Antibody Fv variants against a BlaI/MecI/CopY family transcriptional regulator

Target, a BlaI/MecI/CopY family transcriptional regulator from unclassified Clostridioides: MLIQKIPQAELKIMKFIWKKNSIVTSKEIVVAMELECDWKQTTTLTLLRKLVEKNFLYAERIKGLTHYEIIITKEIYLQFITKKFLEEVHSSSIESLFSSLEEVYSSSIESLISALEDYLTINKKS

Starting Fv, numbered sequentially along each chain: VH: QVQLVQSGAEVKKPGASVKVSCKASGFTFTNYIMHWVRQAPGQRLEWMGWIDMNEGEKIYDAKFQGRVTITRDTSASTAYMELSSLRSEDTAVYYCARRAVNQGNKYVWGQGTLVTVSS VL: DIVMTQSPDSLAVSLGERATINCKSSQSLLESDIQLYLLAWYQQKPGQPPKLLIYWRPIFLSGVPDRFSGSGSGTDFTLTISSLQAEDVAVYYCKQYHDSHTFGGGTKVEIK

The two are predicted to dock like this:
């Protein structure tokens, strides 16, 4: 279990790559982040390095282009964040629960409820 | 659990072609790159190329360009490597490998397929 | 093409002693986009496929013992086994992925 929670900036890059669901190049990511976030190339490349160091992405260079392969899928990261957050609920407020889950799901309360129901189902069997 | 199961050993004559299959079994819920690597007896490993199993983009090492064809069948979760114009120096164990999800940058390897090229 | 040269070809080390394996590339392996060297170390035991051990940077992969460490920069890279164990008997390969993929010639590590 070497998954770690990543900052929002790194998560924006991962959301783009997860949506592509294929190998992507530095150029594709830099262009996307410039268009979506108005980020400089150096900002995007720095965050890509951090994602590679955290084992979210694998990087290799072929024919002068750097290619990135997904290591940690969106589904696995969501499972990790949901599990980690629910374990913290034993010592955390309910407001913290909703805030953290909304950051990951970037979607409606229905998505948050579904994730919680899945967690509770797993724990009932223990 | 994901396993890579390769087709069986083959004996070929010079000039023939060989096509090795690599079937992934278990849950397939992530994007994959399938690599092909070979090792001749007593020799170093040689990377042959990879294929993006989702969109089918492929890249070959220059050494094999023109003789290797890597393909996939997404409905069968199977990758293929075909090597044409075989020579005796193509005698090797051929491996498929993919990155293990959630285990860092480890690879899951097929069991290997011995291809023997002899007259 | 990037040539990968390993030394020594074989190495005999007593249990519990340090093993040091060197790898030299014909060109820098620095990926300037992300400021990382694109080099990895693999372990291959007899009758088994290669197993990824570590990347260039000393960041552990899950399931790799702490006794394995990687170092180096530019064109010169080192794998160190700080205290050799019986299960570490294997052939070790460096691999570059800065221009295609190229493996080194391997270093066979044995118990002295």
């Amino acid at each position: 279990m070497l998954i770690q929670k990543i900052p929002q900036a790194e998560l924006k890059i991962m959301k783009f790559i997860w949506k592509k669901n294929s190998i992507v190049t530095s150029k594709e990511i830099v262009v996307a982040m410039e268009l979506e976030c108005d980020w400089k190339q150096t900002t995007t490349l720095t965050l890509l390095r951090k994602l590679v160091e955290k084992n979210f992405l694998y990087a290799e260079r072929i024919k002068g282009l750097t290619h990135y392969e997904i290591i940690i899928t969106k589904e696995i990261y969501l499972q990790f964040i949901t599990k980690k957050f629910l374990e913290e609920v034993h010592s955390s407020s309910i407001e913290s629960l909703f805030s953290s889950l909304e950051e990951v799901y970037s979607s409606s309360i229905e998505s948050l409820i579904s994730a919680l129901e899945d967690y509770l189902t797993i724990n009932k069997k223990s | 659990q994901v396993q890579l199961v390769q087709s069986g050993a083959e004996v070929k004559k010079p000039g023939a072609s060989v096509k090795v299959s690599c079937k992934a079994s278990g849950f397939t819920f992530t994007n994959y790159i399938m690599h092909w690597v070979r090792q001749a007896p007593g020799q170093r490993l040689e990377w042959m190329g990879w294929i993006d199993m989702n969109e089918g983009e492929k890249i070959y090492d220059a050494k094999f360009q023109g003789r290797v064809t890597i393909t996939r069948d997404t409905s069968a979760s199977t990758a293929y490597m075909e090597l044409s114009s075989l020579r005796s120096e193509d005698t090797a164990v051929y491996y498929c490998a993919r990155r293990a999800v959630n285990q860092g940058n480890k690879y899951v390897w097929g069991q290997g397929t011995l291809v023997t090229v002899s007259s | 093409d990037i040539v990968m040269t390993q030394s020594p070809d074989s190495l005999a080390v007593s249990l519990g002693e340090r093993a040091t394996i060197n790898c030299k590339s014909s060109q820098s392996l620095l990926e300037s986009d992300i400021q990382l060297y694109l080099l990895a170390w693999y372990q291959q035991k007899p009758g088994q496929p290669p197993k990824l051990l570590i990347y260039w940077r000393p960041i552990f992969l899950s399931g790799v013992p702490d006794r394995f460490s990687g170092s180096g920069s530019g064109t010169d890279f080192t794998l160190t086994i700080s205290s050799l164990q019986a299960e570490d008997v294997a052939v070790y390969y460096c691999k570059q992925y800065h221009d295609s993929h190229t493996f080194g010639g391997g270093t066979k590590v044995e118990i002295k």

Every structure and outcome here was predicted computationally, and none was tested at the bench.

1. Swapping N to L at VH position 31 was predicted to be harmless, leaving the rank about level. This CDR-H1 asparagine only grazed target N21, and leucine grazed target N21 and T73, while VH W47 lost its packing against target I62. The position seemed too peripheral to matter much, and the parent sequence was kept.

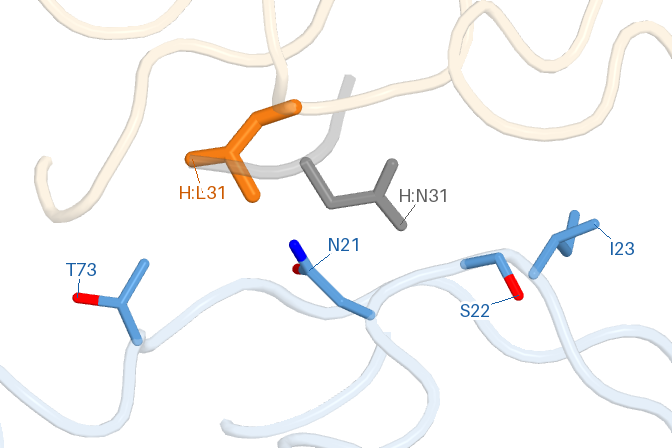
N to L at VH position 31 near target N21 and T73, with the old side chain gray, the new one orange and target residues blue. The close-ups each come from a single predicted structure, whose polar contacts are dashed; only those that persist from model to model count as bonds in the text.

2. The variant with L to R at VL position 36 ranked lower and was dropped. The CDR-L1 leucine had rested on R49, V52 and E53 of a target helix, whereas the arginine variant could not be placed reliably. A positive charge beside target R49 may have been repelled.

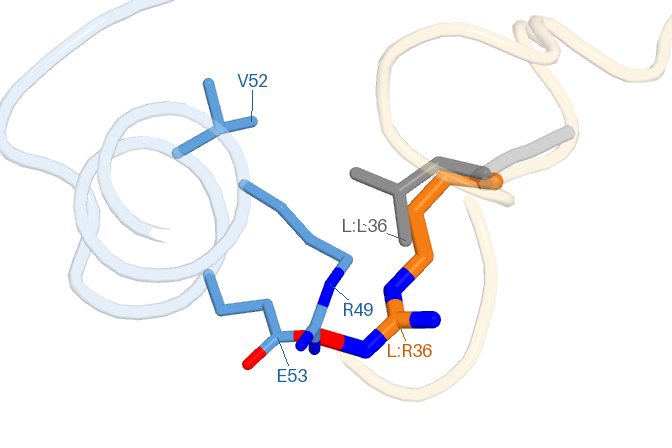
L to R at VL position 36, beside target R49, V52 and E53.

3. N to E at VH position 54, N to F at VH position 102 and Y to F at VL position 55 were together predicted to be harmful, and none was kept. In the parent sequence, VH N54 hydrogen-bonded to target S22 and the backbone of N21, VH N102 lay against target I76, and framework VL Y55 met target Y58. The new pose was uncertain, and no single swap could be blamed.

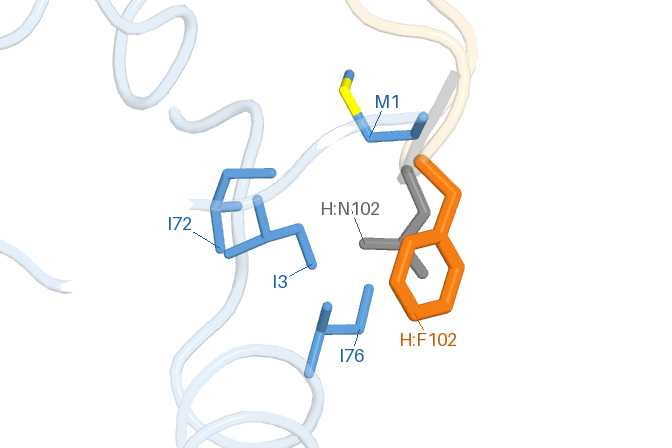
N to F at VH position 102, among target M1, I3, I72 and I76.

4. Combining Y to D at VH position 32, I to R at VL position 34 and S to Y at VL position 100 lowered the rank, so the parent sequence stood. VH Y32 and VL S100 had made only glancing contacts, but VL I34 had packed against target L48 and R49. Arginine near target R49 was again a plausible cause, though the grouped swaps and an unreliable pose left this open.

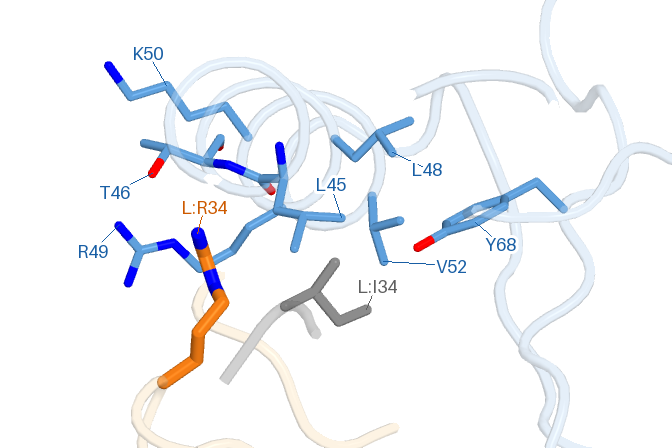
I to R at VL position 34, overlaid on the parent's pose near target L48 and R49.

5. A variant carrying R to E at VH position 99, L to F at VL position 36 and Y to F at VL position 55 ranked lower and was discarded. VH R99, in CDR-H3, had formed a salt bridge with target E69 and leaned on target Y58 and I71. No dependable pose emerged. Glutamate would be expected to repel target E69, although either phenylalanine could also have contributed.

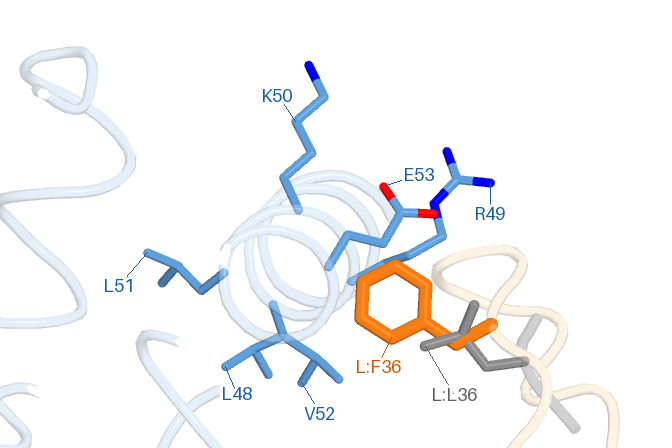
L to F at VL position 36, overlaid on the parent's pose near target R49, V52 and E53.

6. N to S at VH position 31, R to S at VH position 99 and I to G at VL position 34 were predicted to be harmful as a set, and were not retained. The pose was unresolved. Serine could not replace the salt bridge to target E69, and glycine offered no side chain to target L48 and R49, so both chains probably lost support.

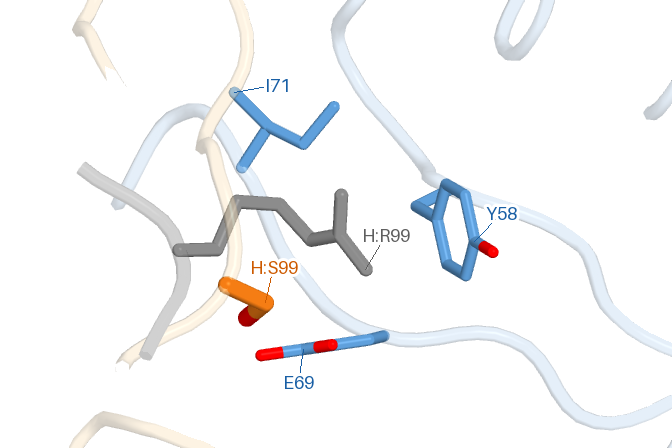
R to S at VH position 99, overlaid on the parent's pose near target Y58, E69 and I71.

7. With E to R at VH position 57, the variant ranked far higher and became the parent sequence. The CDR-H2 glutamate had only brushed target I23 and H67, while arginine formed a salt bridge with target E28. This swap alone produced the gain, probably by putting a long, positive side chain within reach of an acidic one.

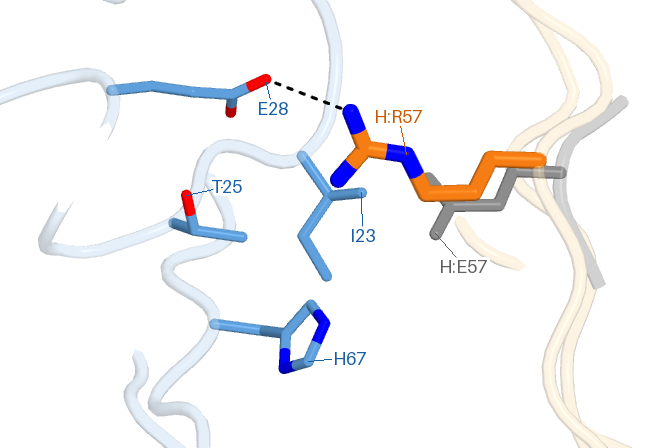
E to R at VH position 57, with target I23, E28 and H67.

8. Y to F at VH position 107, L to I at VL position 38 and S to Q at VL position 100 ranked far lower together and were rejected. VH Y107 had lightly touched target Y58, and VL L38 target A59 and R61. In the current parent sequence, VL S100 shared a backbone hydrogen bond with target R61. These modest contacts did not explain so large a fall, and the variant had no trustworthy pose.

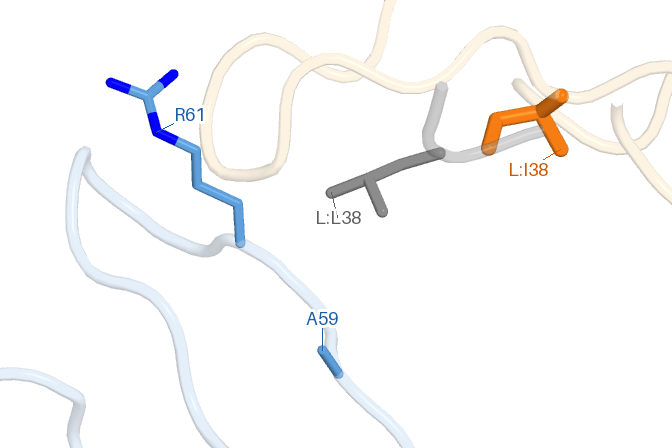
L to I at VL position 38, overlaid on the parent's pose near target A59 and R61.

9. Changing E to D at VH position 55 was predicted to be harmless, and the parent sequence stayed. The CDR-H2 glutamate had a salt bridge to target K20 and a hydrogen bond to target S22, which the shorter aspartate merely skimmed. VH D52 also stopped packing against target I23. The similar rank suggested these contacts were dispensable.

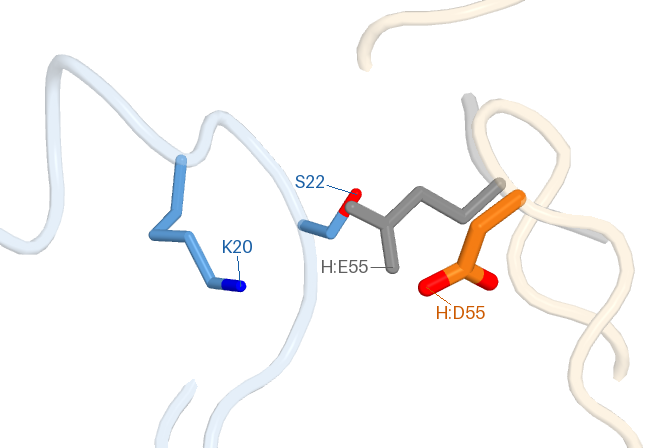
E to D at VH position 55, beside target K20 and S22.

10. The variant with N to G at VH position 54, R to Q at VH position 57 and D to F at VL position 99 ranked far lower and was set aside. It could not be positioned with confidence. Neutral glutamine could not keep the salt bridge to target E28, and glycine lacked the amide that had faced target N21 and S22. Either loss may have mattered, as may the added bulk where VL D99 had grazed target R61 and K63.

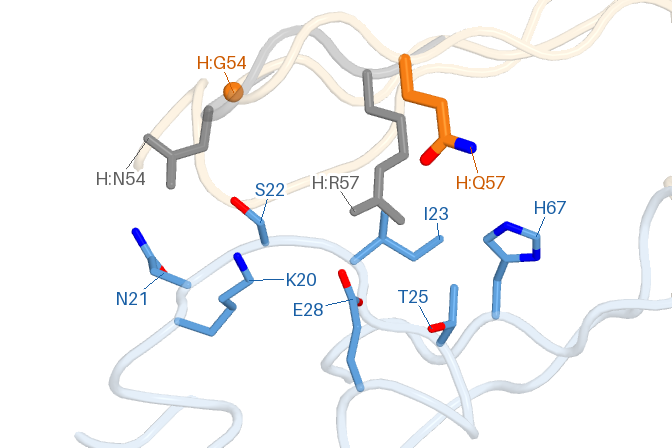
R to Q at VH position 57 and N to G at VH position 54, overlaid on the parent's pose near target N21, S22 and E28.

11. L to G at VL position 36 left the rank essentially unchanged and was not carried forward. Leucine's packing against target R49, V52 and E53 vanished, as did the hydrogen bond from VH E55 to target S22. Perhaps in compensation, VL I34 gained contact with target Y68, and VL W56 with target E53. Tolerance of glycine suggested that variant 2 had suffered from adding arginine more than from losing leucine.

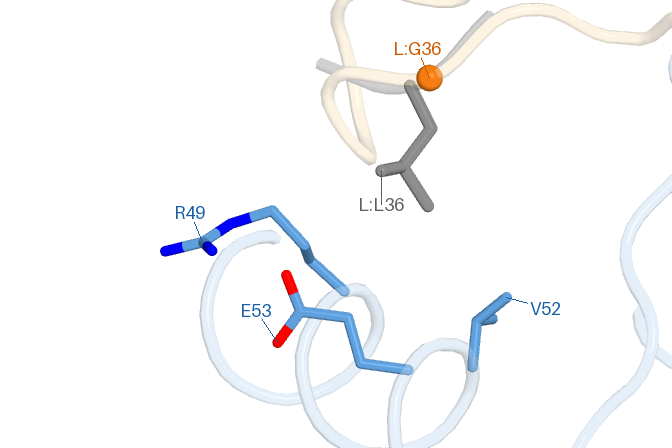
L to G at VL position 36, beside target R49, V52 and E53.

12. I to A at VH position 33, H to Y at VL position 98 and S to G at VL position 100 were jointly predicted to be helpful, and all entered the parent sequence. VH A33 still packed against target I23 but met target E69 through a backbone hydrogen bond instead of packing. In CDR-L3, tyrosine and glycine preserved their predecessors' contacts with target R61. Elsewhere, VL L36 lost its packing with target E53. These small shifts did not clearly explain the gain.

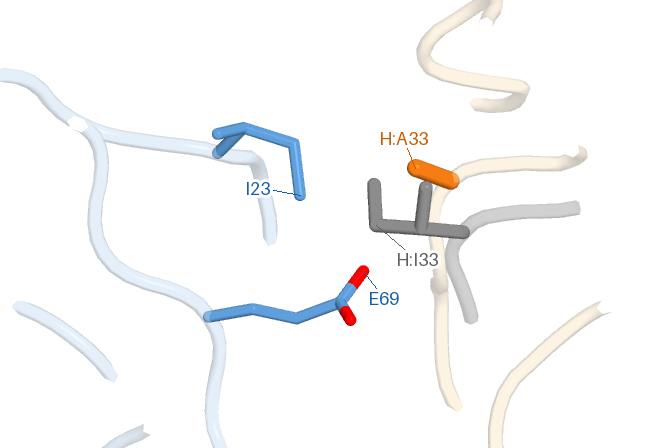
I to A at VH position 33, with target I23 and E69.

13. Swapping R to K at VH position 99, G to Q at VH position 104 and R to Y at VL position 57 was predicted to be very harmful, so the parent sequence remained. Lysine lay against target Y58 and E69 without arginine's salt bridge. VL Y57 gave up the bridge to target E53, and VH Q104 found no stable partner. VH R57 also lost its bridge to target E28, and VH N102 its hydrogen bonds to target T73. These losses probably outweighed a new backbone hydrogen bond between VL I34 and target R49.

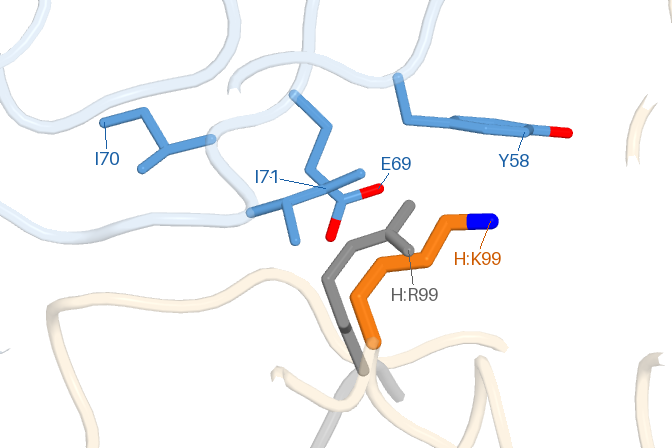
R to K at VH position 99, with target Y58, E69 and I71.

14. D to S at VH position 52, N to Q at VH position 105 and E to N at VL position 31 ranked higher together and were adopted. The longer VH Q105 packed against target Y58, which asparagine had only brushed. VH S52 gave up aspartate's packing and hydrogen bond around target I23, while VL N31 kept the hydrogen bond to target T66 but lost the salt bridge to R61. Elsewhere, VH N102, VL D33 and VL I34 gained contacts with target I3, T66 and V52, respectively, as VH A33 and E55 lost some. The interface may have settled more favorably, but no swap could be credited alone.

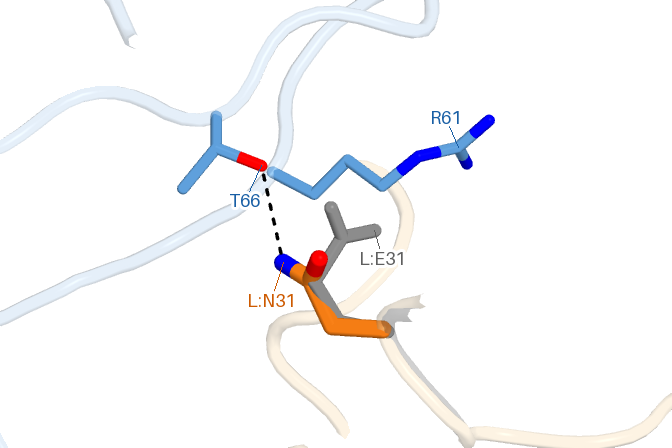
E to N at VL position 31, beside target R61 and T66.

Variant 14 was the best overall, ranking far above the start with a confidently predicted interface. It combined the swaps of variants 7, 12 and 14.

Final Fv: VH: QVQLVQSGAEVKKPGASVKVSCKASGFTFTNYAMHWVRQAPGQRLEWMGWISMNEGRKIYDAKFQGRVTITRDTSASTAYMELSSLRSEDTAVYYCARRAVNQGQKYVWGQGTLVTVSS VL: DIVMTQSPDSLAVSLGERATINCKSSQSLLNSDIQLYLLAWYQQKPGQPPKLLIYWRPIFLSGVPDRFSGSGSGTDFTLTISSLQAEDVAVYYCKQYYDGHTFGGGTKVEIK

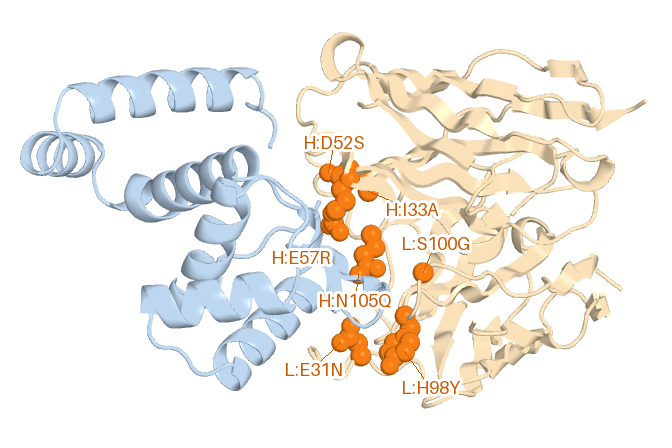
The final complex, with the target pale blue, the Fv pale orange and side chains that differ from the start as orange spheres.

For this target, the predictions favored arginines facing its acidic residues. The clearest case was VH position 57, where arginine first paired with target E28, although in the final model it hydrogen-bonded to target H67 instead. VH R99 at target E69 and VL R57 at target E53 also seemed worth keeping. Every variant replacing either ranked lower, even with lysine at VH position 99, though each carried other swaps.

The favored interface also set hydrophobic side chains against the target: VL I34 on the helix around L48 and V52, and VH W50 and I59 on I62. VL Y97, Y98, D99 and G100 made backbone hydrogen bonds with target R61, and the amide residues VH N54, N102 and Q105 met target N21, I71 and Y58, respectively. The evidence for these came from contacts and grouped swaps only.

Smaller side chains were tolerated at VH position 55 and VL position 36. The predictions argued against arginine at VL position 36, and possibly 34, near target R49, and against acidic or neutral replacements for the arginines at VH positions 57 and 99.